User: How does this starting nanobody sit on its target, a bacterial recombinase zinc beta ribbon domain-containing protein?

Target: MKNKNKKKKRKGFQAGNMRCPYCGSTVVYRSADGIYYDNSKGMMLYVCSHYPQCDAYVRVHAGTRIPVGSLANHELRTLRRTAHQYFDQLHQSGYMSKQDAYQWLADLISAPLSEAHIGHLGEYYCKQVIEESRRLLEQCRGRKNKKQFRMVRGGAAS

Starting design: EVQVVESGGGLVQPGGSLRLSCAASGFTSSSGIPAMGWYRQAPGNQHERVAIIAGPDNTHYPDSVKGRFTISRDNAKNTGYLQMNSLKSEDTAVYYCAAWKGHIFFLQYWGQGTQVTVSS

Here is the predicted structure of the unmutated complex.
Amino acid sequence: MKNKNKKKKRKGFQAGNMRCPYCGSTVVYRSADGIYYDNSKGMMLYVCSHYPQCDAYVRVHAGTRIPVGSLANHELRTLRRTAHQYFDQLHQSGYMSKQDAYQWLADLISAPLSEAHIGHLGEYYCKQVIEESRRLLEQCRGRKNKKQFRMVRGGAAS
Amino acid sequence: EVQVVESGGGLVQPGGSLRLSCAASGFTSSSGIPAMGWYRQAPGNQHERVAIIAGPDNTHYPDSVKGRFTISRDNAKNTGYLQMNSLKSEDTAVYYCAAWKGHIFFLQYWGQGTQVTVSS
């Protein structure tokens, strides 16, 4: 039994300190039973204490109690899924390298590369990722003779 | 590390105004557009988010305060504000500020709360 996981730089994470970003209520760590249609894998979630009236929750990294992102309501969970789908096409389709796609994401959200994670984004940046990656994919398809894409500003705002 | 302290609460008559402040130390605007939010809870009621600013022109309010409350932010001072106008007795609550470091929505920093009382 080692305490390495408990001692890592994430040592300060505590469920009692986390609050729901939609209502400010406390957050509970519980089974996804009754939330996921099929929880045969025994998944655990951080869930808003006012669930289901406030339907915010987030899963954890496998084998840990570390959330993969912020609690998300249905709309944000859908936005994150959609943003991931479009973003992944940027590098899986061959229009740019995976490294260039993440640099594009970092530029779009005005953040260091180390912080370019869709699972951490709120609605505003998820919508930006969806719109700009879709536009970029359409531009790349319109230039079918040039599969190479040059990274520009990535649509970063203000 | 980021710390958040609310101020500006107090007693006010119905129809009055208050401006709450949310001072964040260690909060930086250079990592992207930060998110800040205001929440409240009255005794016996559920917690409620009353304002969030997620970007320069990206603010959201519930119907209960829309048109009366305005969230704003001064990035140079690392301070957020909640302007509350046309206050009603139903607005009586403890108000909490929350901030997220840069674009990282789940790295949450919460204040201890400031009391707002709207009473004749």
């Amino acid at each position: 039994m080692k305490n390495k996981n408990k001692k890592k730089k994430r040592k300060g994470f505590q469920a009692g300190n986390m609050r729901c970003p939609y209502c400010g209520s406390t957050v509970v760590y519980r089974s996804a039973d009754g939330i996921y249609y099929d929880n045969s894998k025994g998944m655990m979630l951080y869930v808003c204490s006012h669930y289901p009236q406030c339907d915010a929750y987030v899963r954890v990294h496998a084998g840990t109690r570390i959330p993969v992102g912020s609690l998300a309501n249905h709309e944000l969970r859908t936005l994150r899924r959609t943003a991931h789908q479009y973003f992944d096409q940027l590098h899986q389709s061959g229009y740019m390298s995976k490294q260039d796609a993440y640099q594009w994401l970092a530029d779009l959200i005005s953040a260091p590369l180390s912080e370019a994670h869709i699972g951490h984004l709120g609605e505003y940046y998820c919508k930006q990722v969806i719109e700009e990656s879709r536009r970029l994919l359409e531009q790349c398809r319109g230039r079918k003779n040039k599969k190479q894409f040059r990274m520009v500003r990535g649509g970063a705002a203000s | 590390e980021v710390q958040v302290v609310e101020s500006g609460g107090g007693l006010v008559q119905p129809g009055g105004s208050l401006r709450l402040s949310c001072a964040a130390s260690g909060f930086t605007s250079s990592s992207g557009i930060p998110a800040m939010g205001w929440y409240r809870q009255a005794p016996g009621n559920q917690h409620e988010r009353v304002a969030i600013i997620a970007g320069p022109d990206n603010t959201h309010y519930p119907d209960s305060v829309k048109g009366r409350f305005t969230i704003s932010r001064d990035n140079a001072k690392n301070t957020g504000y909640l302007q509350m106008n046309s206050l009603k007795s139903e607005d009586t609550a403890v108000y909490y500020c929350a901030a997220w470091k840069g674009h990282i929505f789940f790295l949450q920093y919460w204040g201890q709360g400031t009391q707002v009382t709207v009473s004749s």

Advisor: All structures and effects described here come from computation, not measurement. The nanobody's framework lies along the target loop from Arg19 to Ser25, with binder Tyr39, Glu48 and Arg49 hydrogen bonding to its backbone, as does Gln108 from CDR3. Binder residues His103 to Phe106, also in CDR3, cover a neighbouring patch that includes target Ser70, Glu115 and His120. In CDR2, Asn58 rests against target Tyr124. Each variant is compared with the parent, meaning the best design so far.

User: What does I33V+F105S do?

Advisor: It is predicted to impair binding. In the parent, Ile33 of CDR1 has no steady contact, while Phe105 sits against target Pro21, Ser70 and Gly122 and shares a backbone hydrogen bond with target His120. The variant cannot be placed reliably. Losing the large ring is a plausible cause, though the two substitutions are not separated.

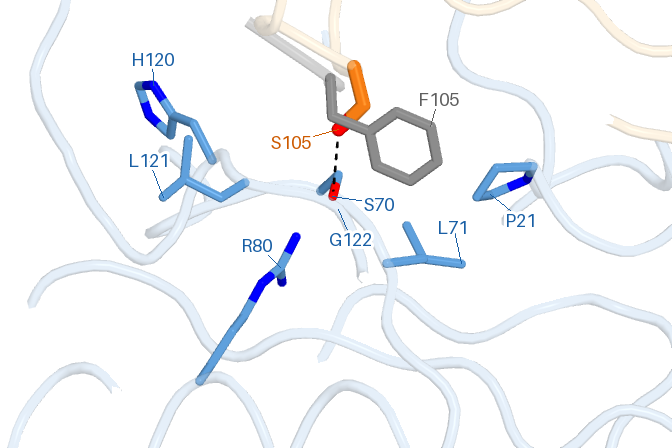
F105S near target Pro21, Ser70, His120 and Gly122, with the old side chain gray, the new one orange and target residues blue. Throughout, dashed lines are the polar contacts of just the one model drawn; some don't hold up in repeat predictions, and the text doesn't count them.

User: And F106L, next door?

Advisor: This is predicted to be tolerated, ranking about level with the parent, which stays. Phe106 contacts target Gly69, Ser70 and His120, whereas leucine settles against target Phe13 and Pro67. The new hydrophobic contacts may make up for those lost.

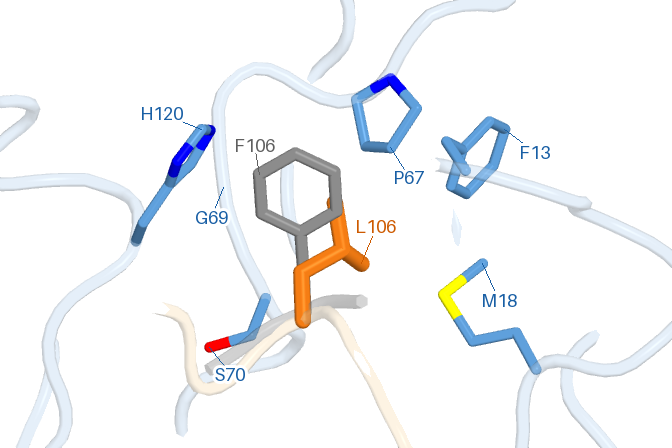
F106L among target Phe13, Pro67, Gly69, Ser70 and His120.

User: How does G32S+Q108S fare?

Advisor: It ranks worse. Gly32 in CDR1 has no consistent partner in the parent, and Gln108 hydrogen bonds to the backbone of target Arg19. Serine may be too short to make that bond, or the loop may need glycine's flexibility at 32. Without a dependable pose, both remain conjecture.

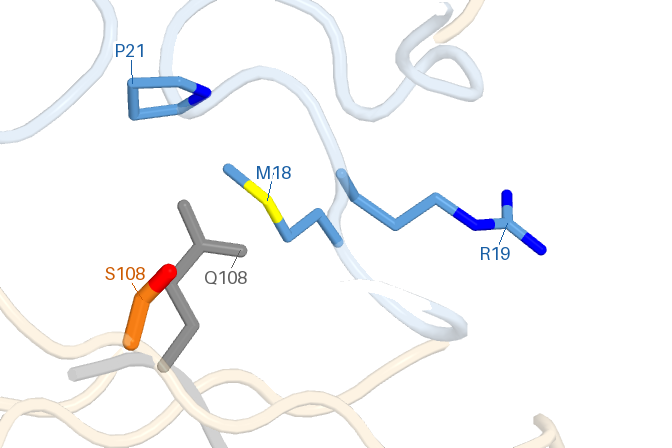
Q108S beside target Met18, Arg19 and Pro21.

User: What about I104N in CDR3?

Advisor: It is predicted to boost binding greatly, and this variant becomes the parent. Ile104 lies against target Glu115, whereas Asn104 only grazes target His120. The gains appear elsewhere: binder Pro56 meets target Tyr124, and binder Gln108 closes against target Met18 and Arg19. Removing a branched hydrophobic side chain from beside a charged residue may let the binder seat more snugly.

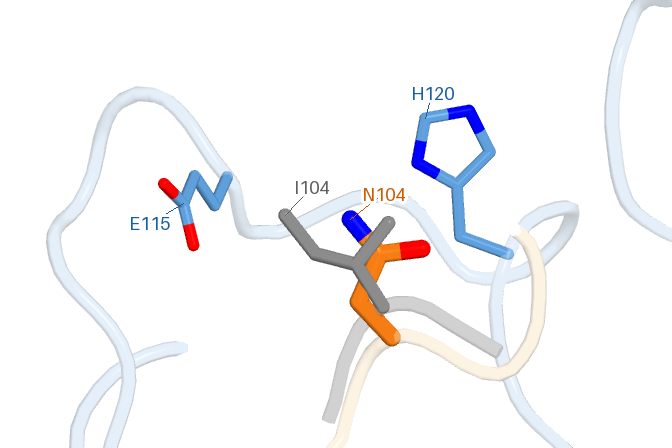
I104N with target Glu115 and His120.

User: What happens with S31D+W100P?

Advisor: The predicted effect is strongly negative. In the parent, Ser31 of CDR1 brushes target Ser110, and Trp100 of CDR3 leans on target Pro21. No reliable arrangement emerges for the variant. Proline removes a broad aromatic surface and restricts the backbone, which could distort CDR3, but the new charge at 31 may also contribute.

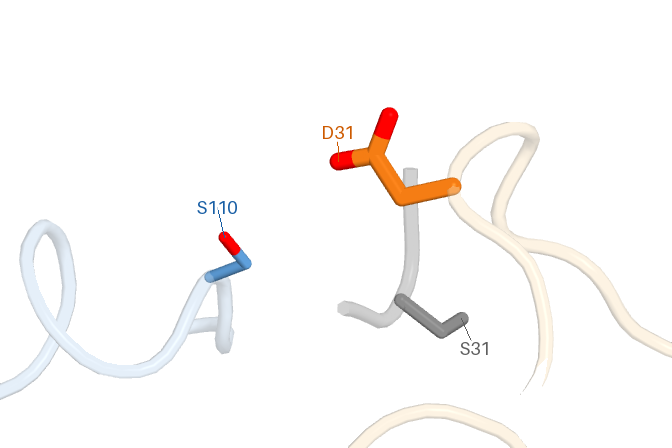
S31D near target Ser110, with the variant laid onto the parent's pose.

User: How about H60I+F105V?

Advisor: That pair ranks far worse. His60 in CDR2 lightly touches target Glu123, and isoleucine finds no lasting partner. Val105 keeps the backbone bond to target His120 and stays by target Ser70 and Gly122, but trades target Pro21 for Leu121. Although binder Asn104 gains contact with target His120, binder Trp100 leaves target Pro21, and binder Gln108 loses its packing against target Met18 and Arg19. This suggests a looser hold on that loop, which neither substitution can be singled out for.

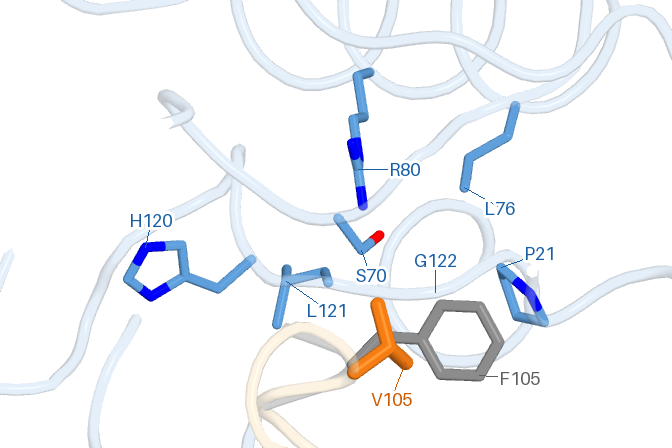
F105V amid target Pro21, Ser70, His120, Leu121 and Gly122.

User: What is the effect of N104S+Q108R?

Advisor: It is predicted to be very damaging. The parent's Asn104 just reaches target His120, while Gln108 fits against target Met18 and Arg19 and bonds to the latter's backbone. The variant's placement is uncertain. An arginine at 108 might be repelled by target Arg19, and serine at 104 might alter the shape of CDR3.

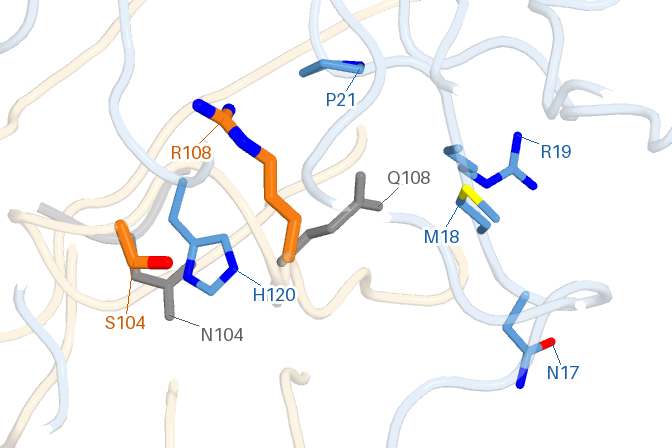
Q108R and N104S with target Met18, Arg19, Pro21 and His120.

User: And G55D+N104R?

Advisor: Binding is predicted to diminish sharply. Gly55 in CDR2 skims target Tyr124, but Asp55 makes no steady contact, and binder Asn58 also loses that tyrosine. Arg104 touches target His120 as faintly as asparagine does. The visible loss is in CDR2, where aspartate may fit poorly in place of glycine, though a cost from the arginine cannot be excluded.

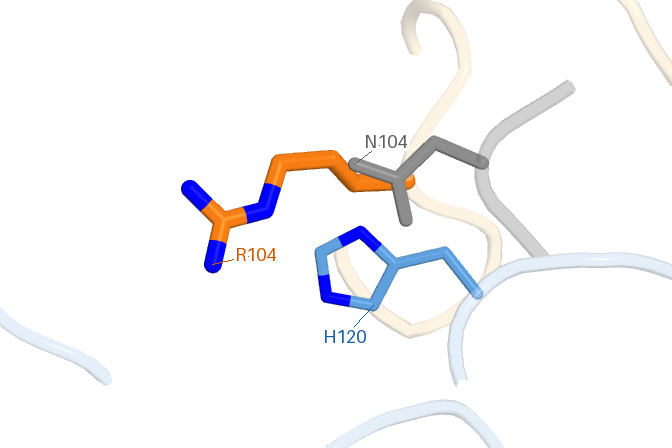
N104R next to target His120.

User: Where does G32R+F106Y rank?

Advisor: Far worse than the parent. Gly32 has only glancing contact with target Ile109, Ser110 and Tyr125, while Arg32 presses against that serine and bonds to its backbone. In this parent, Phe106 nestles among target Phe13, Pro67, Gly69, Ser70 and His120. Tyr106 keeps only Phe13 and Gly69 of these and adds target Met18. Binder Phe105 also loses target Pro21 and its backbone bond to target His120. Either the added hydroxyl or the bulky arginine may displace CDR3, outweighing the new hydrogen bond.

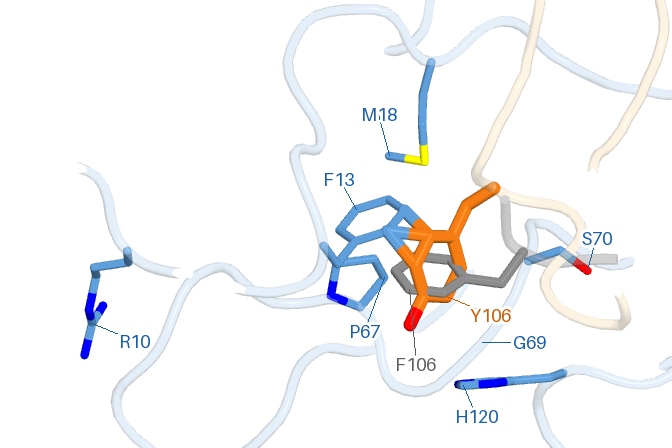
F106Y among target Phe13, Met18, Pro67, Gly69, Ser70 and His120.

User: What does S30H+W100R do?

Advisor: It is predicted to impair binding severely. Ser30 in CDR1 sits at the edge of target Ser110, Trp100 rests on target Pro21, and the variant has no trustworthy pose. Aromatic rings pair well with proline, so the loss of tryptophan may explain both this result and that of S31D+W100P. Each also changes CDR1, however.

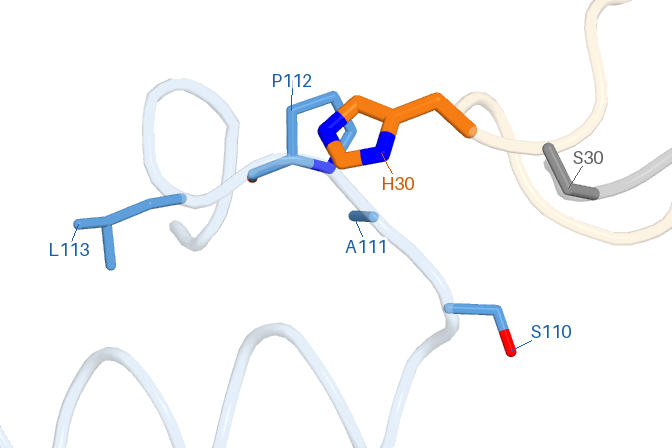
S30H near target Ser110, Ala111, Pro112 and Leu113, with the variant laid onto the parent's pose.

User: What about N104H+F105V?

Advisor: The predicted effect is negative, and large. The parent's Asn104 lightly meets target His120, and Phe105 bonds to that residue's backbone while contacting target Pro21, Ser70 and Gly122. The new contacts cannot be read with confidence. Both variants carrying Val105 fall well behind, hinting that a short, branched side chain is a poor stand-in for the ring, although valine never appears alone.

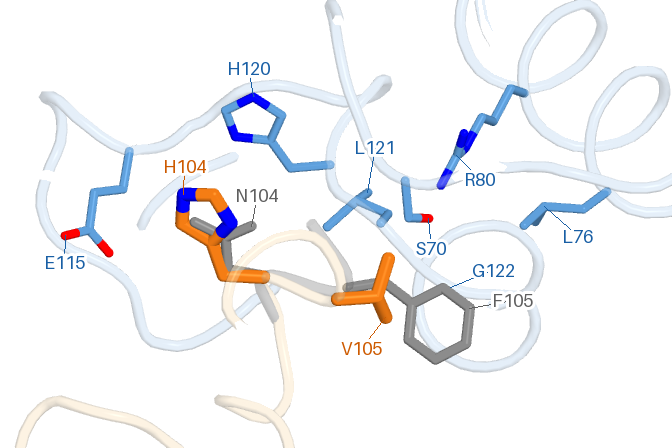
F105V and N104H with target Ser70, Glu115, His120 and Gly122.

User: How does N58M+F105Y fare?

Advisor: It is predicted to improve binding, and both substitutions pass into the new parent. Asn58 contacts target Tyr124, while the longer Met58 spans target Glu123 and Tyr124. Tyr105 retains the backbone bond to target His120 and the contact with target Gly122, but gives up target Pro21 and Ser70. Methionine's flexible, nonpolar chain suits an aromatic neighbour and may supply the gain, but the pair leaves that open.

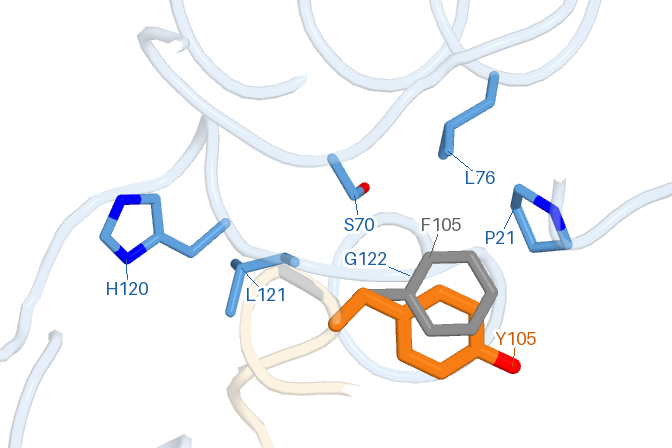
F105Y amid target Pro21, Ser70, His120 and Gly122.

User: What happens with A54E in CDR2?

Advisor: The predicted effect is neutral, so the parent is unchanged. Ala54 only brushes target Tyr124. Glu54 reaches the backbone of target Glu123 to form a hydrogen bond, but this brings two negative charges together. The bond and the repulsion may roughly cancel.

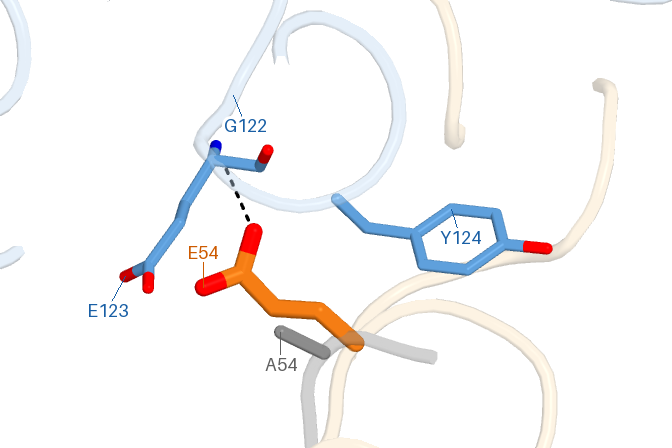
A54E beside target Gly122, Glu123 and Tyr124.

User: And A54E+Y105F?

Advisor: This combination is predicted to be advantageous and becomes the parent. In place of alanine's faint contact, Glu54 bonds to the backbones of target Glu123 and Tyr124 and lies against the tyrosine, still near the like charge. Phe105 keeps the same links to target His120 and Gly122 as Tyr105, while binder Trp110 loses target Gly24. Since A54E alone makes little difference, phenylalanine appears preferable at 105, at least alongside Glu54. The contacts at 105 do not show why.

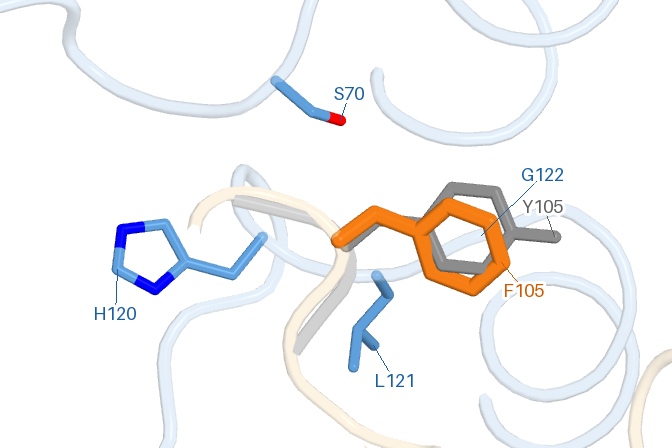
Y105F with target Ser70, His120, Leu121 and Gly122.

User: How does P34S+M58S compare?

Advisor: It ranks worse. Neither proline nor serine at 34 in CDR1 holds a steady contact. Ser58 keeps target Tyr124 but lacks methionine's contact with target Glu123. Binder Glu54 is no longer close to that glutamate's charge, yet binder His60 loses its hydrogen bond to it, and binder Lys101 loses a salt bridge to target Glu115. A shorter side chain at 58 may loosen this edge, or removing the proline may unsettle the loops.

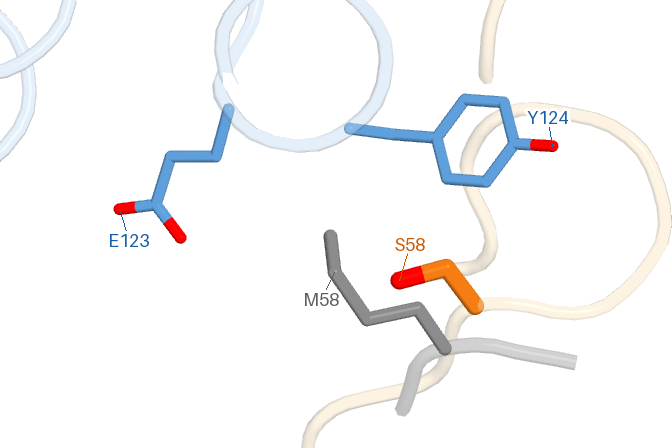
M58S beside target Glu123 and Tyr124.

User: What does H60K do?

Advisor: It ranks about the same and is not carried forward. His60 hydrogen bonds to target Glu123, whereas Lys60 forms salt bridges with target Glu75 and Glu123. The charges match, but the cost of shedding water and fixing a flexible lysine in place may offset the attraction.

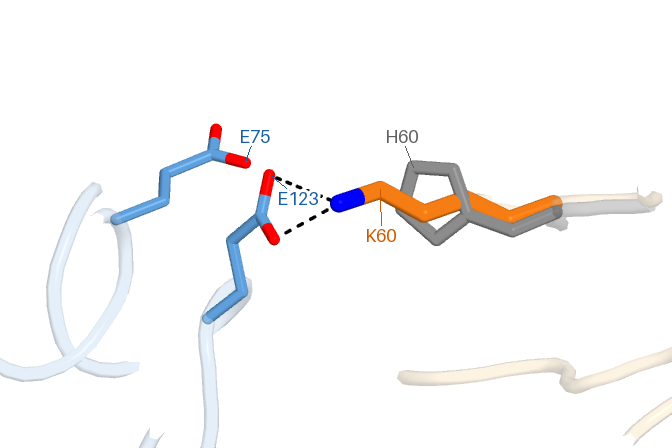
H60K with target Glu75 and Glu123.

User: Which design ranks best overall?

Advisor: The one carrying A54E+N58M+I104N, with phenylalanine at 105 as in the start. It ranks far better than the starting design, and its interface is predicted with confidence.

Its sequence is: EVQVVESGGGLVQPGGSLRLSCAASGFTSSSGIPAMGWYRQAPGNQHERVAIIEGPDMTHYPDSVKGRFTISRDNAKNTGYLQMNSLKSEDTAVYYCAAWKGHNFFLQYWGQGTQVTVSS

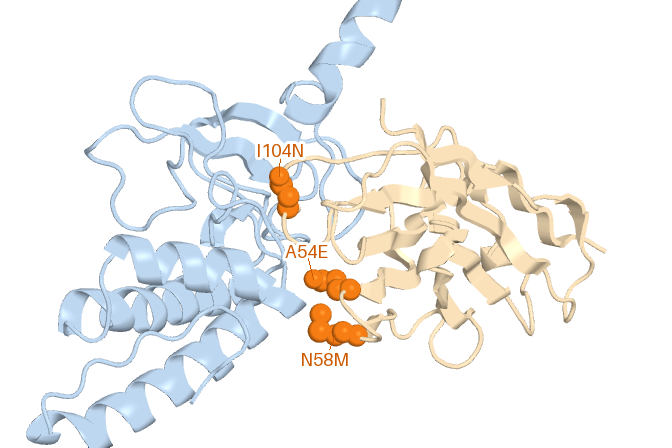
The whole final complex, with the target pale blue, the binder pale orange and the side chains that differ from the start as orange spheres.

User: What does this target want from a binder?

Advisor: The predictions favor a framework that hydrogen bonds to the backbone of target Pro21 and Cys23 through binder Tyr39, Glu48 and Arg49, although no variant probes those positions. In CDR3, they favor tryptophan at 100 against target Pro21, phenylalanine at 105 with its backbone bonded to target His120, a hydrophobic phenylalanine or leucine at 106, and glutamine at 108 to reach the backbone of target Arg19. The clearest single preference is asparagine over isoleucine at 104.

In CDR2, the favored design covers target Glu123 and Tyr124 with a long nonpolar side chain at 58. Glutamate is accommodated at 54, and either histidine or lysine serves at 60.

The predictions argue against shrinking 58 or 105, replacing Trp100 or Gln108, adding side chains at Gly32 or Gly55, and placing tyrosine at 106 or serine, arginine or histidine at 104. Those cautions all rest on paired substitutions, so the share of each is uncertain.